# A minibinder against a DUF6916 protein

A tyrosine on a target loop, with a valine and an aspartate just before it and two leucines just after, was the most distinctive residue of this site. The target was a DUF6916 domain-containing protein from Pseudomonadota, possibly just one domain of it, and the binder had 93 residues. All structures and binding outcomes were predicted, with no affinity measurements behind them.

Target sequence: MYLMKPEDFEPWVGRSVRIATVPEPVEITLVRLQRKPVFIGAEREPFSLFFESPEDVYLLDAAYEFDCGRGGPYTILISQLQPKNGRRRYQAVFN

Starting binder: GAVNVLIRFRAKGKPYEVKAKQAVLKPGKPVAILFDKSSLKKLPADAKRVLDAALKQSEASGAHLSLDPDKNDRFYKAKPLPDGSYVITLHNN

The predicted pose of the binder on its target:
Amino acid sequence: MYLMKPEDFEPWVGRSVRIATVPEPVEITLVRLQRKPVFIGAEREPFSLFFESPEDVYLLDAAYEFDCGRGGPYTILISQLQPKNGRRRYQAVFN
Amino acid sequence: GAVNVLIRFRAKGKPYEVKAKQAVLKPGKPVAILFDKSSLKKLPADAKRVLDAALKQSEASGAHLSLDPDKNDRFYKAKPLPDGSYVITLHNN
Repeated sequence: MYLMKPEDFEPWVGRSVRIATVPEPVEITLVRLQRKPVFIGAEREPFSLFFESPEDVYLLDAAYEFDCGRGGPYTILISQLQPKNGRRRYQAVFN
Repeated sequence: GAVNVLIRFRAKGKPYEVKAKQAVLKPGKPVAILFDKSSLKKLPADAKRVLDAALKQSEASGAHLSLDPDKNDRFYKAKPLPDGSYVITLHNN
């Protein structure tokens, strides 16, 4: 199993990523990569990814398959955050 | 498999509806709910907040938006229409 790292996503910050959803795939924006302090026992540098979607695209608290060009596909668990400025927001946490 | 759905709910005692596309009965598949933009724009902001809360509450219970007529969920029911679409009524406590 490949261990996802911040470096896998850093080139995609500010860009659209494709998610293999039903009934059809969607594109959302990776808007922020947040690196966190390393803790004792960590297997990787901890980080969060933040995504935004248009108001008409509703994603669940679920694991989705993300296509980030040549680095994927990645299976990423996302959670909904409060919408902001008419856009939906999501977070993925990697510890 | 996409079908058209009409999602009905209540906010502050008033009924609302919004159009969307949804997959038919895909448990364990990564679902997106795709709202019709013009239908969504007709909702006032407080109704949109209630819609989002009702959908999240339905998912938090382990219920998915299902078009299976044999499933009952305290958070929603799906009824087929003659044109092949569905009405989903959300029950937001």

Binder loop residues 30–35 lay against two target loops, around V22 and Y58, while two binder helices met charged residues nearby. Every mutation below was in the binder, and each mutant was compared with the working design, the best one so far.

## P30→L/V31→I/A32→P/L55→F

Binder P30 and A32 made backbone hydrogen bonds with target V22, V31 bonded to target Y64, and L55 rested on target Y58. The predicted outcome for binding was a steep decline. No reliable pose emerged. Proline lacks an amide hydrogen and may have disrupted backbone pairing at position 32.

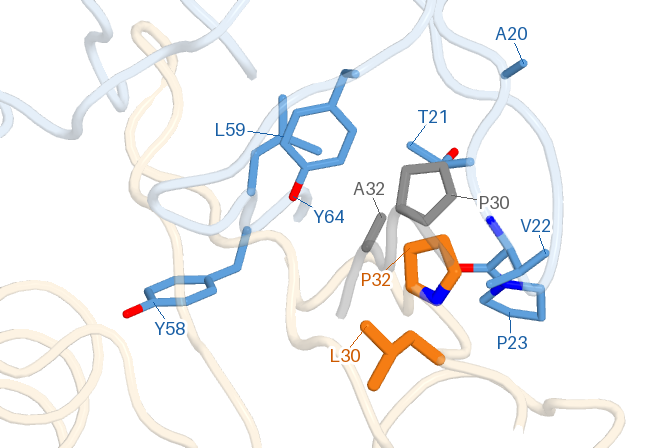
P30→L/A32→P overlaid on the earlier pose near target V22 and Y64, with old side chains gray, new ones orange and target residues blue. Only one of the repeated predictions is pictured each time, with dashes for its possible hydrogen bonds; the discussion ignores those that don't recur across predictions.

## A23→K/P30→Y/F35→H/E59→V

Binder A23 touched target V22 and P23, P30 bonded to target V22, F35 lay against target D56 and Y58, and E59 met target L60. Under these mutations, predicted affinity went down sharply. Binder K23 reached target T21, E24 and V26, and V59 kept its contact. However, Y30 lost the backbone bond, H35 left target Y58, and binder K56 lost its salt bridge to target D61. These losses probably outweighed the gains.

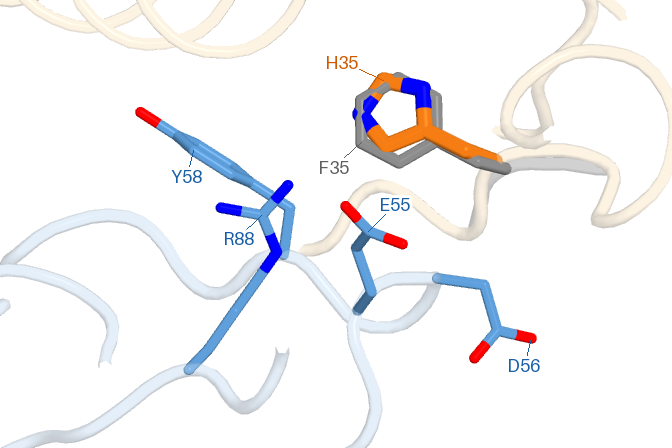
F35→H beside target D56 and Y58.

## P30→F/V31→I/I33→L/K37→N

Binder P30, V31, I33 and K37 contacted target V22, Y64, Y58 and D56, respectively. With these replacements, affinity was expected to decrease. I31 added packing and L33 preserved its contacts, but N37 only grazed target D56. F30 lost the bond to target V22, suggesting that proline's rigidity helped position this loop.

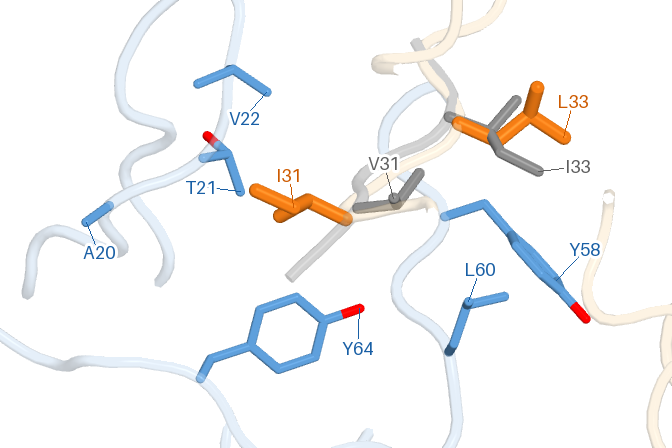
V31→I/I33→L near target T21, Y58 and Y64.

## P30→D/L40→N/E59→W

Binder P30 sat on target Y64, L40 on target E55 and D56, and E59 on target L60. This set greatly weakened predicted affinity. The complex could not be modelled confidently; putting polar groups at two nonpolar packing positions was one plausible cause.

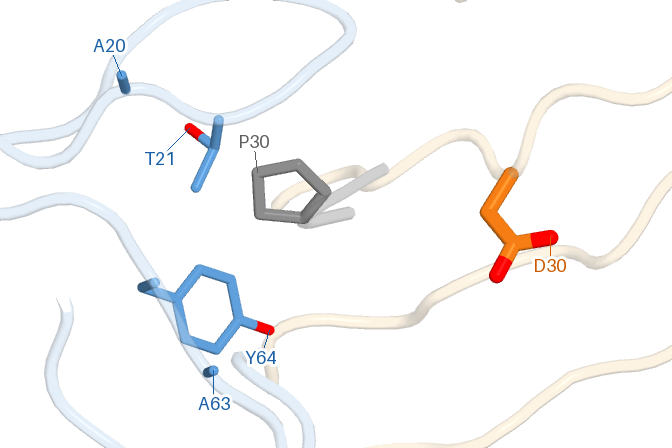
P30→D overlaid on the earlier pose near target T21 and Y64.

## A32→R/K37→N/D52→L/E59→D

Binder A32 nestled against target T21, K37 and E59 touched target D56 and L60, and D52 formed a salt bridge with target R88. Introducing these mutations decreased predicted affinity severely. No dependable pose resulted. Arginine may have crowded alanine's place, and leucine could not form the salt bridge.

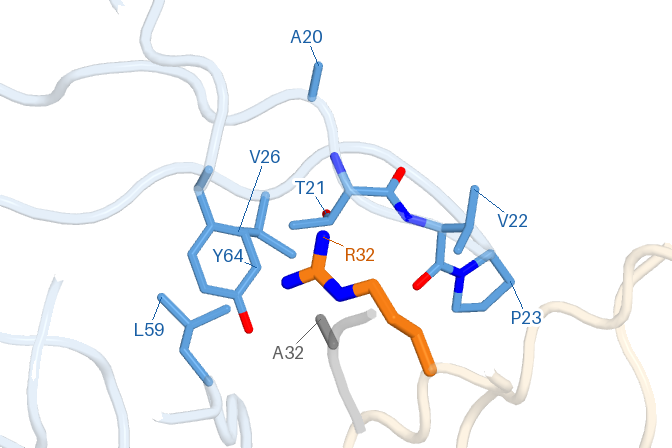
A32→R overlaid on the earlier pose near target T21, V22 and V26.

## P30→K/F35→I/K48→N

Binder P30 and F35 paired with the backbone of target V22 and D56, and K48 formed a salt bridge with target E55. The computed outcome was a large decline in binding. The pose was uncertain, perhaps because a rigid residue, an aromatic ring and a charge pair all went together.

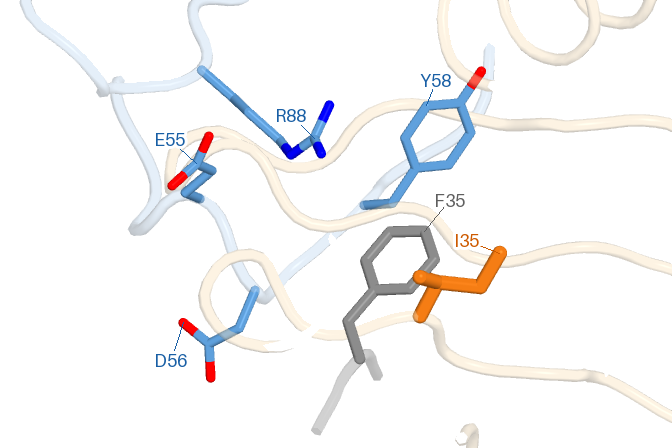
F35→I overlaid on the earlier pose near target D56 and Y58.

## G1→M/K56→T/E59→W

Binder G1 had no lasting contact, K56 paired with target D61, and E59 touched target L60. Under this combination, modelled affinity went down. M1 brushed target P23, T56 hydrogen-bonded to target Y58, and W59 covered target L60 and D61. These contacts apparently did not replace the lost salt bridge.

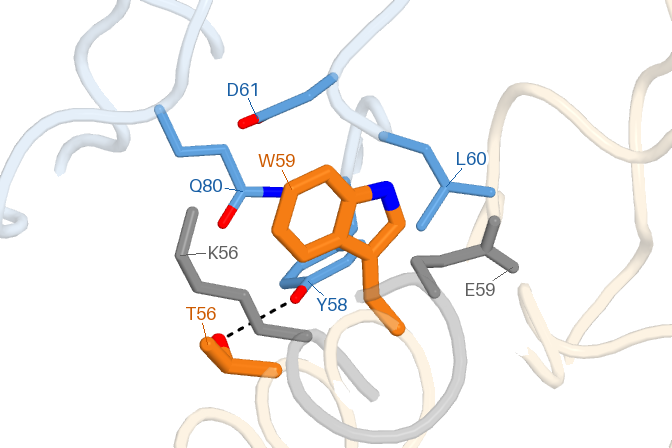
K56→T/E59→W near target Y58, L60 and D61.

## Q22→F/K56→V/E59→K

Binder Q22 grazed target P23, while K56 and E59 engaged target D61 and L60. Affinity was predicted to fall. F22 made no stable contact and V56 only faint ones. K59 took over the salt bridge to target D61 and bonded to target Q80 but left target L60, so relocating the positive charge seemed insufficient.

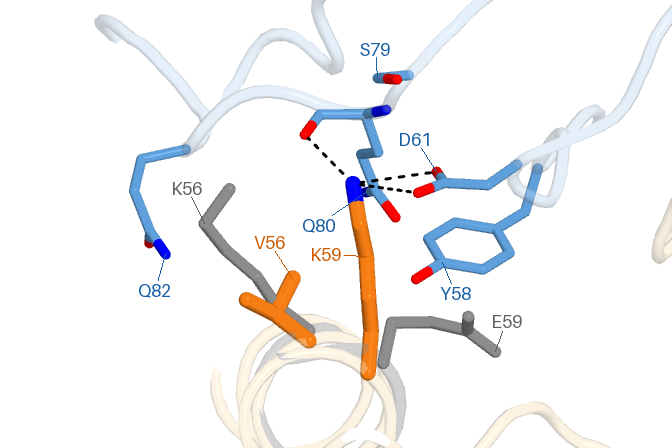
K56→V/E59→K near target D61 and Q80, with the old binder overlaid on the new pose.

## Q22→M/V24→P/V31→Q

Binder Q22 brushed target P23, V24 had no regular partner, and the V31 backbone bonded to target Y64. These mutations improved predicted affinity, and the mutant became the working design. Contacts at all three positions were unchanged and did not explain the gain. Proline may have stiffened the loop, though it was not tested alone.

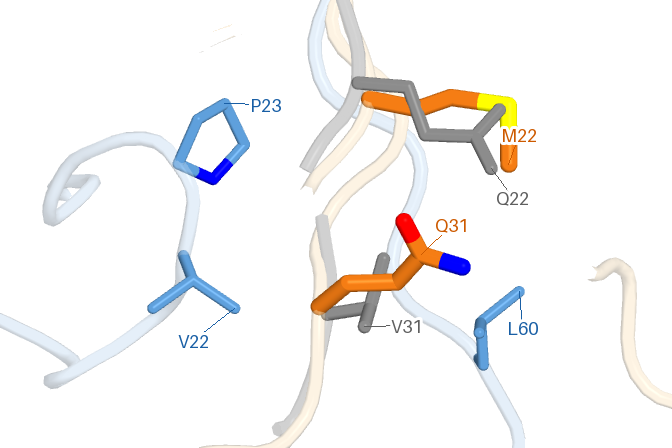
Q22→M/V31→Q near target V22, P23 and L60.

## A23→V/K48→Q/L55→E/E59→P

Binder A23 touched target V22, K48 paired with target E55, and L55 and E59 rested on target Y58 and L60. Introducing this set sharply decreased computed affinity. Binder V23 added target P23, and binder E55 reached target R88 while staying on Y58, but Q48 and P59 had no lasting partners. The missing lysine salt bridge and a proline within a helix were likely costs.

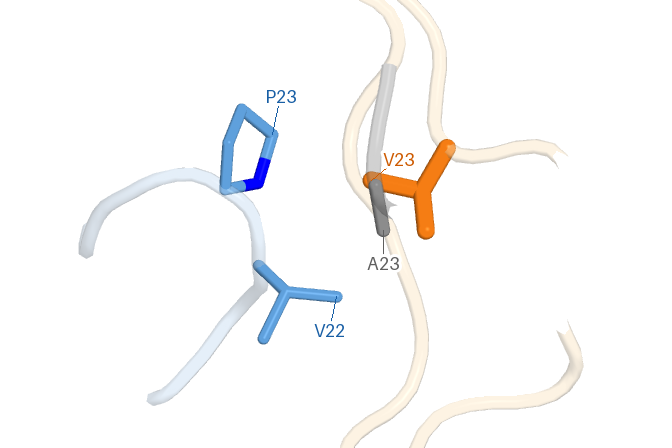
A23→V beside target V22 and P23.

## L25→P/K26→A/S38→K/S66→L

None of these four binder residues touched the target consistently. The predicted outcome for binding was an improvement, and this mutant became the working design. P25 and A26 only grazed target V22, and K38 and L66 still had no partner. Elsewhere, binder K21 gained a salt bridge to target E24, A23 packed against target P23, and E59 hydrogen-bonded to target Y58. The benefit was probably indirect, perhaps from a better-positioned loop.

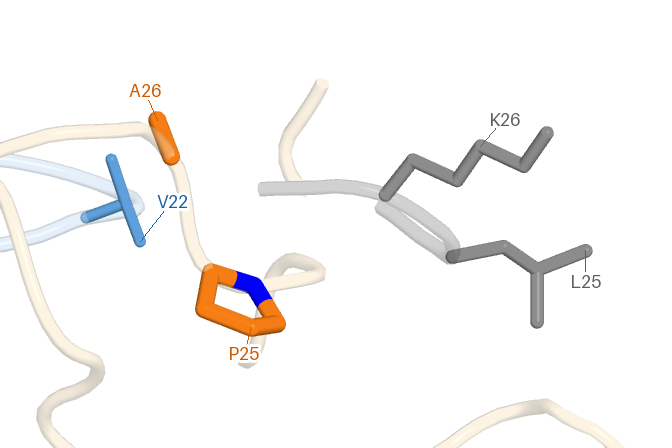
L25→P/K26→A near target V22, with the old binder overlaid on the new pose.

## A32→Y/I33→W/F35→K/K37→N

Binder A32, I33 and F35 paired with the backbone of target V22, Y58 and D56, and K37 also touched target D56. Under these mutations, predicted affinity plunged. The binder adopted another pose, with none of the four in stable contact. Adjacent large rings may have prevented the backbones from meeting.

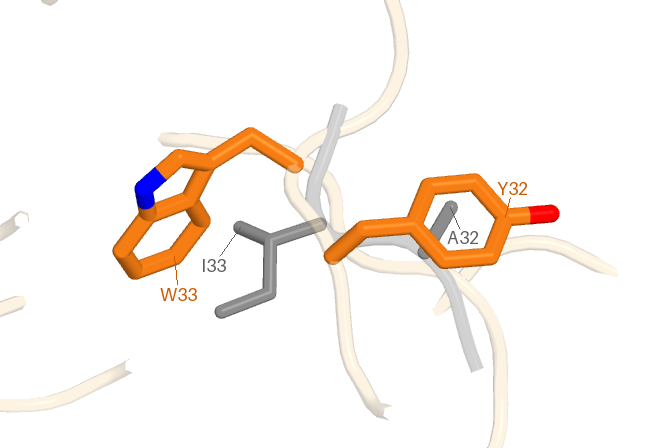
A32→Y/I33→W, with the old binder overlaid on the new pose and no target residue near enough to draw.

## I33→R/K48→A/K56→R/E59→D

Binder I33 lay on target Y58, K48 and K56 paired with target E55 and D61, and E59 touched target Y58 and L60. Affinity was expected to decrease with this set. R33 kept its contacts, and D59 held target Y58 but not L60. A48 lost contact, and R56 turned to target Y58 and Q80 despite retaining a positive charge. Losing both salt bridges probably mattered.

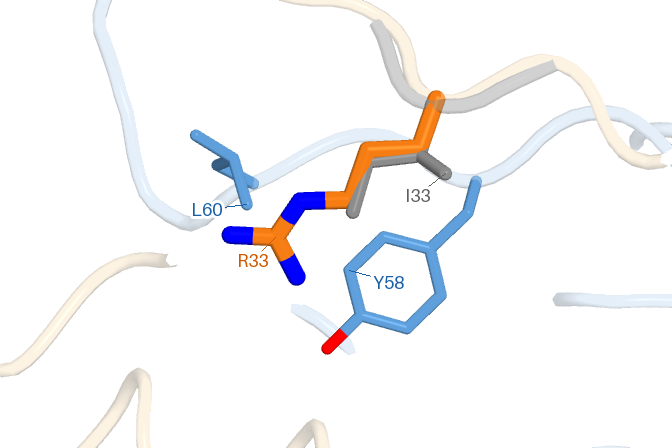
I33→R near target Y58 and L60.

## M22→K/F35→K/D52→E

Binder M22 grazed target P23, F35 packed against target D56 and Y58, and D52 paired with target R88. These mutations strongly weakened modelled affinity. K22 changed little, and E52 kept the salt bridge. K35 held target D56 and bonded to target E55 but left Y58, suggesting that the ring suited this acidic stretch better than a complementary charge did.

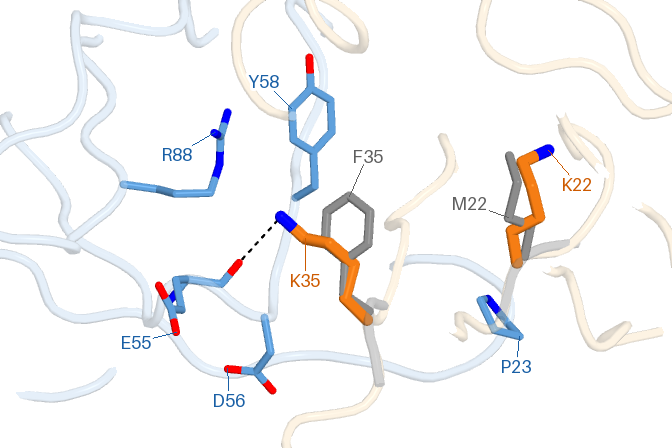
M22→K/F35→K near target P23, D56 and Y58.

## Q31→E/L34→Y/F35→W/D52→P

Binder Q31 bonded to target Y64, L34 lay against target P23, E24 and V57, F35 met target D56 and Y58, and D52 paired with target R88. Introducing these mutations greatly decreased predicted affinity. No trustworthy pose was found. The larger rings may have crowded the interface, while proline removed a charge and could have distorted the helix.

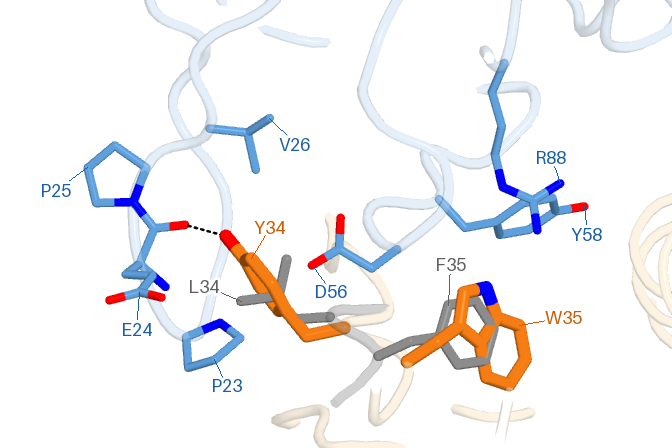
L34→Y/F35→W near target P23, E24, D56 and Y58.

## A32→D/I33→N/L40→I

Binder A32 packed against target T21, I33 against target Y58, and L40 against target E55 and D56. The computed outcome for binding was a decline. The pose changed, and all three positions lost their contacts. Burying aspartate between the target loops would probably have been costly.

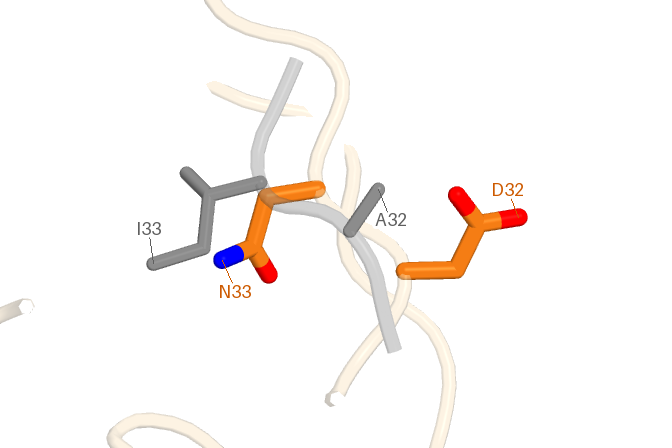
A32→D/I33→N, with the old binder overlaid on the new pose and no target residue near enough to draw.

## L34→K/D52→Y/E59→I

Binder L34 spanned target P23, E24 and V57, D52 paired with target R88, and E59 touched target Y58 and L60. Under this set, predicted affinity went down. Y52 packed against target Y58, P83 and R88, but K34 kept only target V57 and I59 only target L60. The added packing apparently could not offset these losses and the broken salt bridges from binder positions 21 and 52.

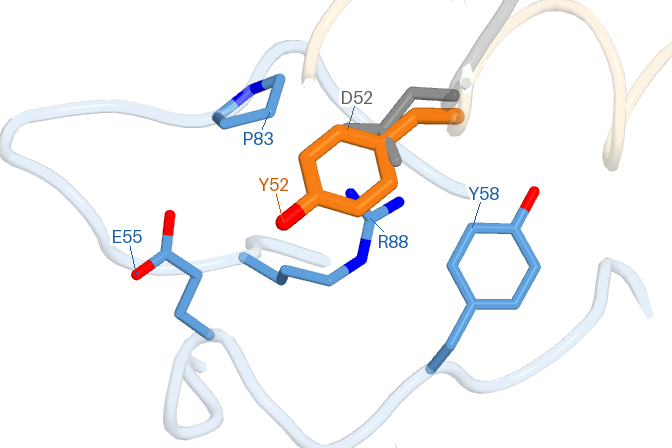
D52→Y among target Y58, P83 and R88.

## G28→E/A32→V/D52→E/L55→R

Binder G28 brushed target A20 and E65, A32 met target T21 and V22, D52 paired with target R88, and L55 rested on target Y58. Affinity was predicted to drop steeply. E28 lost contact, but the others kept theirs, with V32 adding target V26 and L59 and E52 adding target P83. The contacts did not explain so large a loss; strain from replacing glycine or enlarging alanine was possible.

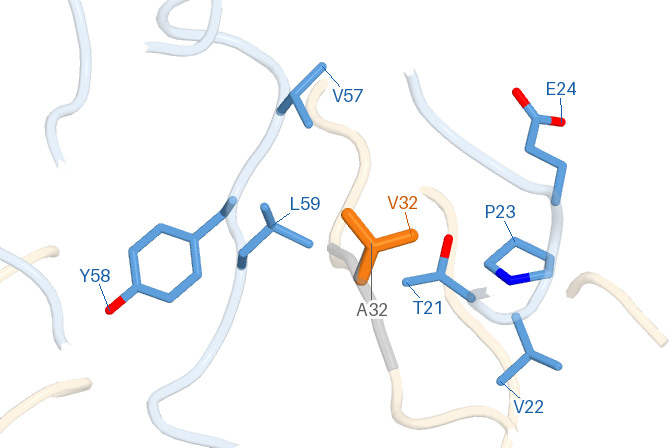
A32→V near target T21, V22 and L59.

## A32→L/I33→M/F35→M/E59→M

Binder A32, I33 and F35 paired with target V22, Y58 and D56, and E59 touched target Y58 and L60. This combination greatly weakened computed affinity. Those backbone bonds survived, but M59 lost the hydrogen bond to target Y58. Binder K21, Q31 and L34 also lost target E24, Y64 and P23, respectively, suggesting that the new side chains nudged the loop out of place.

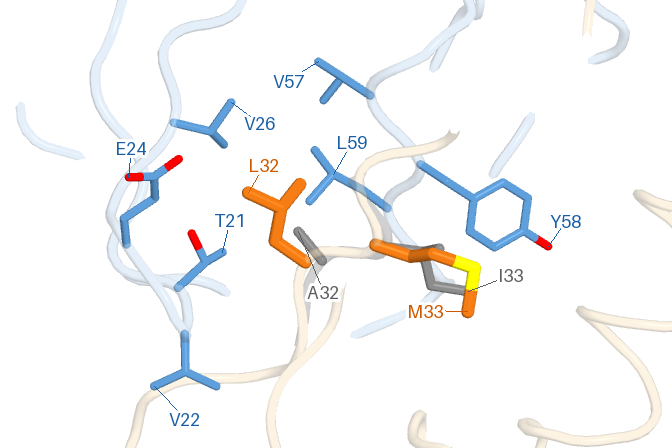
A32→L/I33→M near target T21, V22 and Y58.

## What the predictions favored

The best design carried Q22→M/V24→P/V31→Q and L25→P/K26→A/S38→K/S66→L. Its interface was modelled confidently, and its predicted binding was far better than that of the starting binder.

Final binder: GAVNVLIRFRAKGKPYEVKAKMAPPAPGKPQAILFDKKSLKKLPADAKRVLDAALKQSEASGAHLLLDPDKNDRFYKAKPLPDGSYVITLHNN

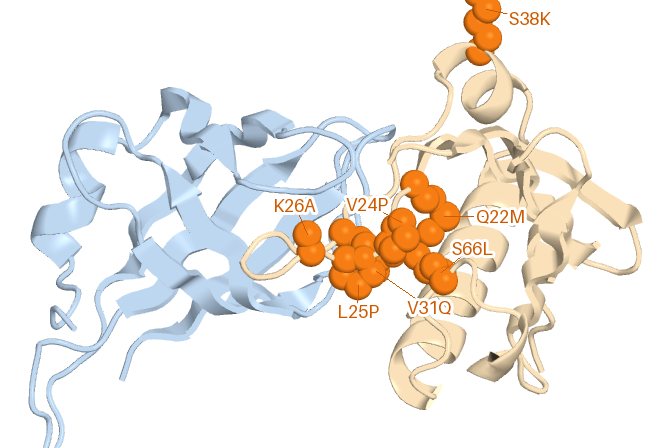
The final complex, with the target pale blue, the binder pale orange and the mutated side chains as orange spheres.

Mutations always came in groups, so preferences at single positions remained inferences. The predictions favored keeping binder residues 30–35 hydrogen-bonded through their backbone to target V22, D56, Y58 and Y64. That stretch appeared to need a rigid proline at 30, a small alanine at 32, aliphatic side chains at 33 and 34, and phenylalanine at 35, while 31 accepted glutamine. Binder I33, F35 and L55 packed around target Y58, and K37 and L40 covered target D56.

Around this core, the models favored lysines at binder positions 21, 48 and 56 for target E24, E55 and D61, and aspartate at 52 for target R88. Glutamate at 59, touching target Y58 and L60, stayed despite its closeness to the negative target D61.

Both predicted gains came from sets that put a proline in the binder loop at 24 or 25 and preserved the core contacts. The predictions argued against bulk or charge at binder position 32, against replacing P30 or F35, and against trading salt bridges for extra packing.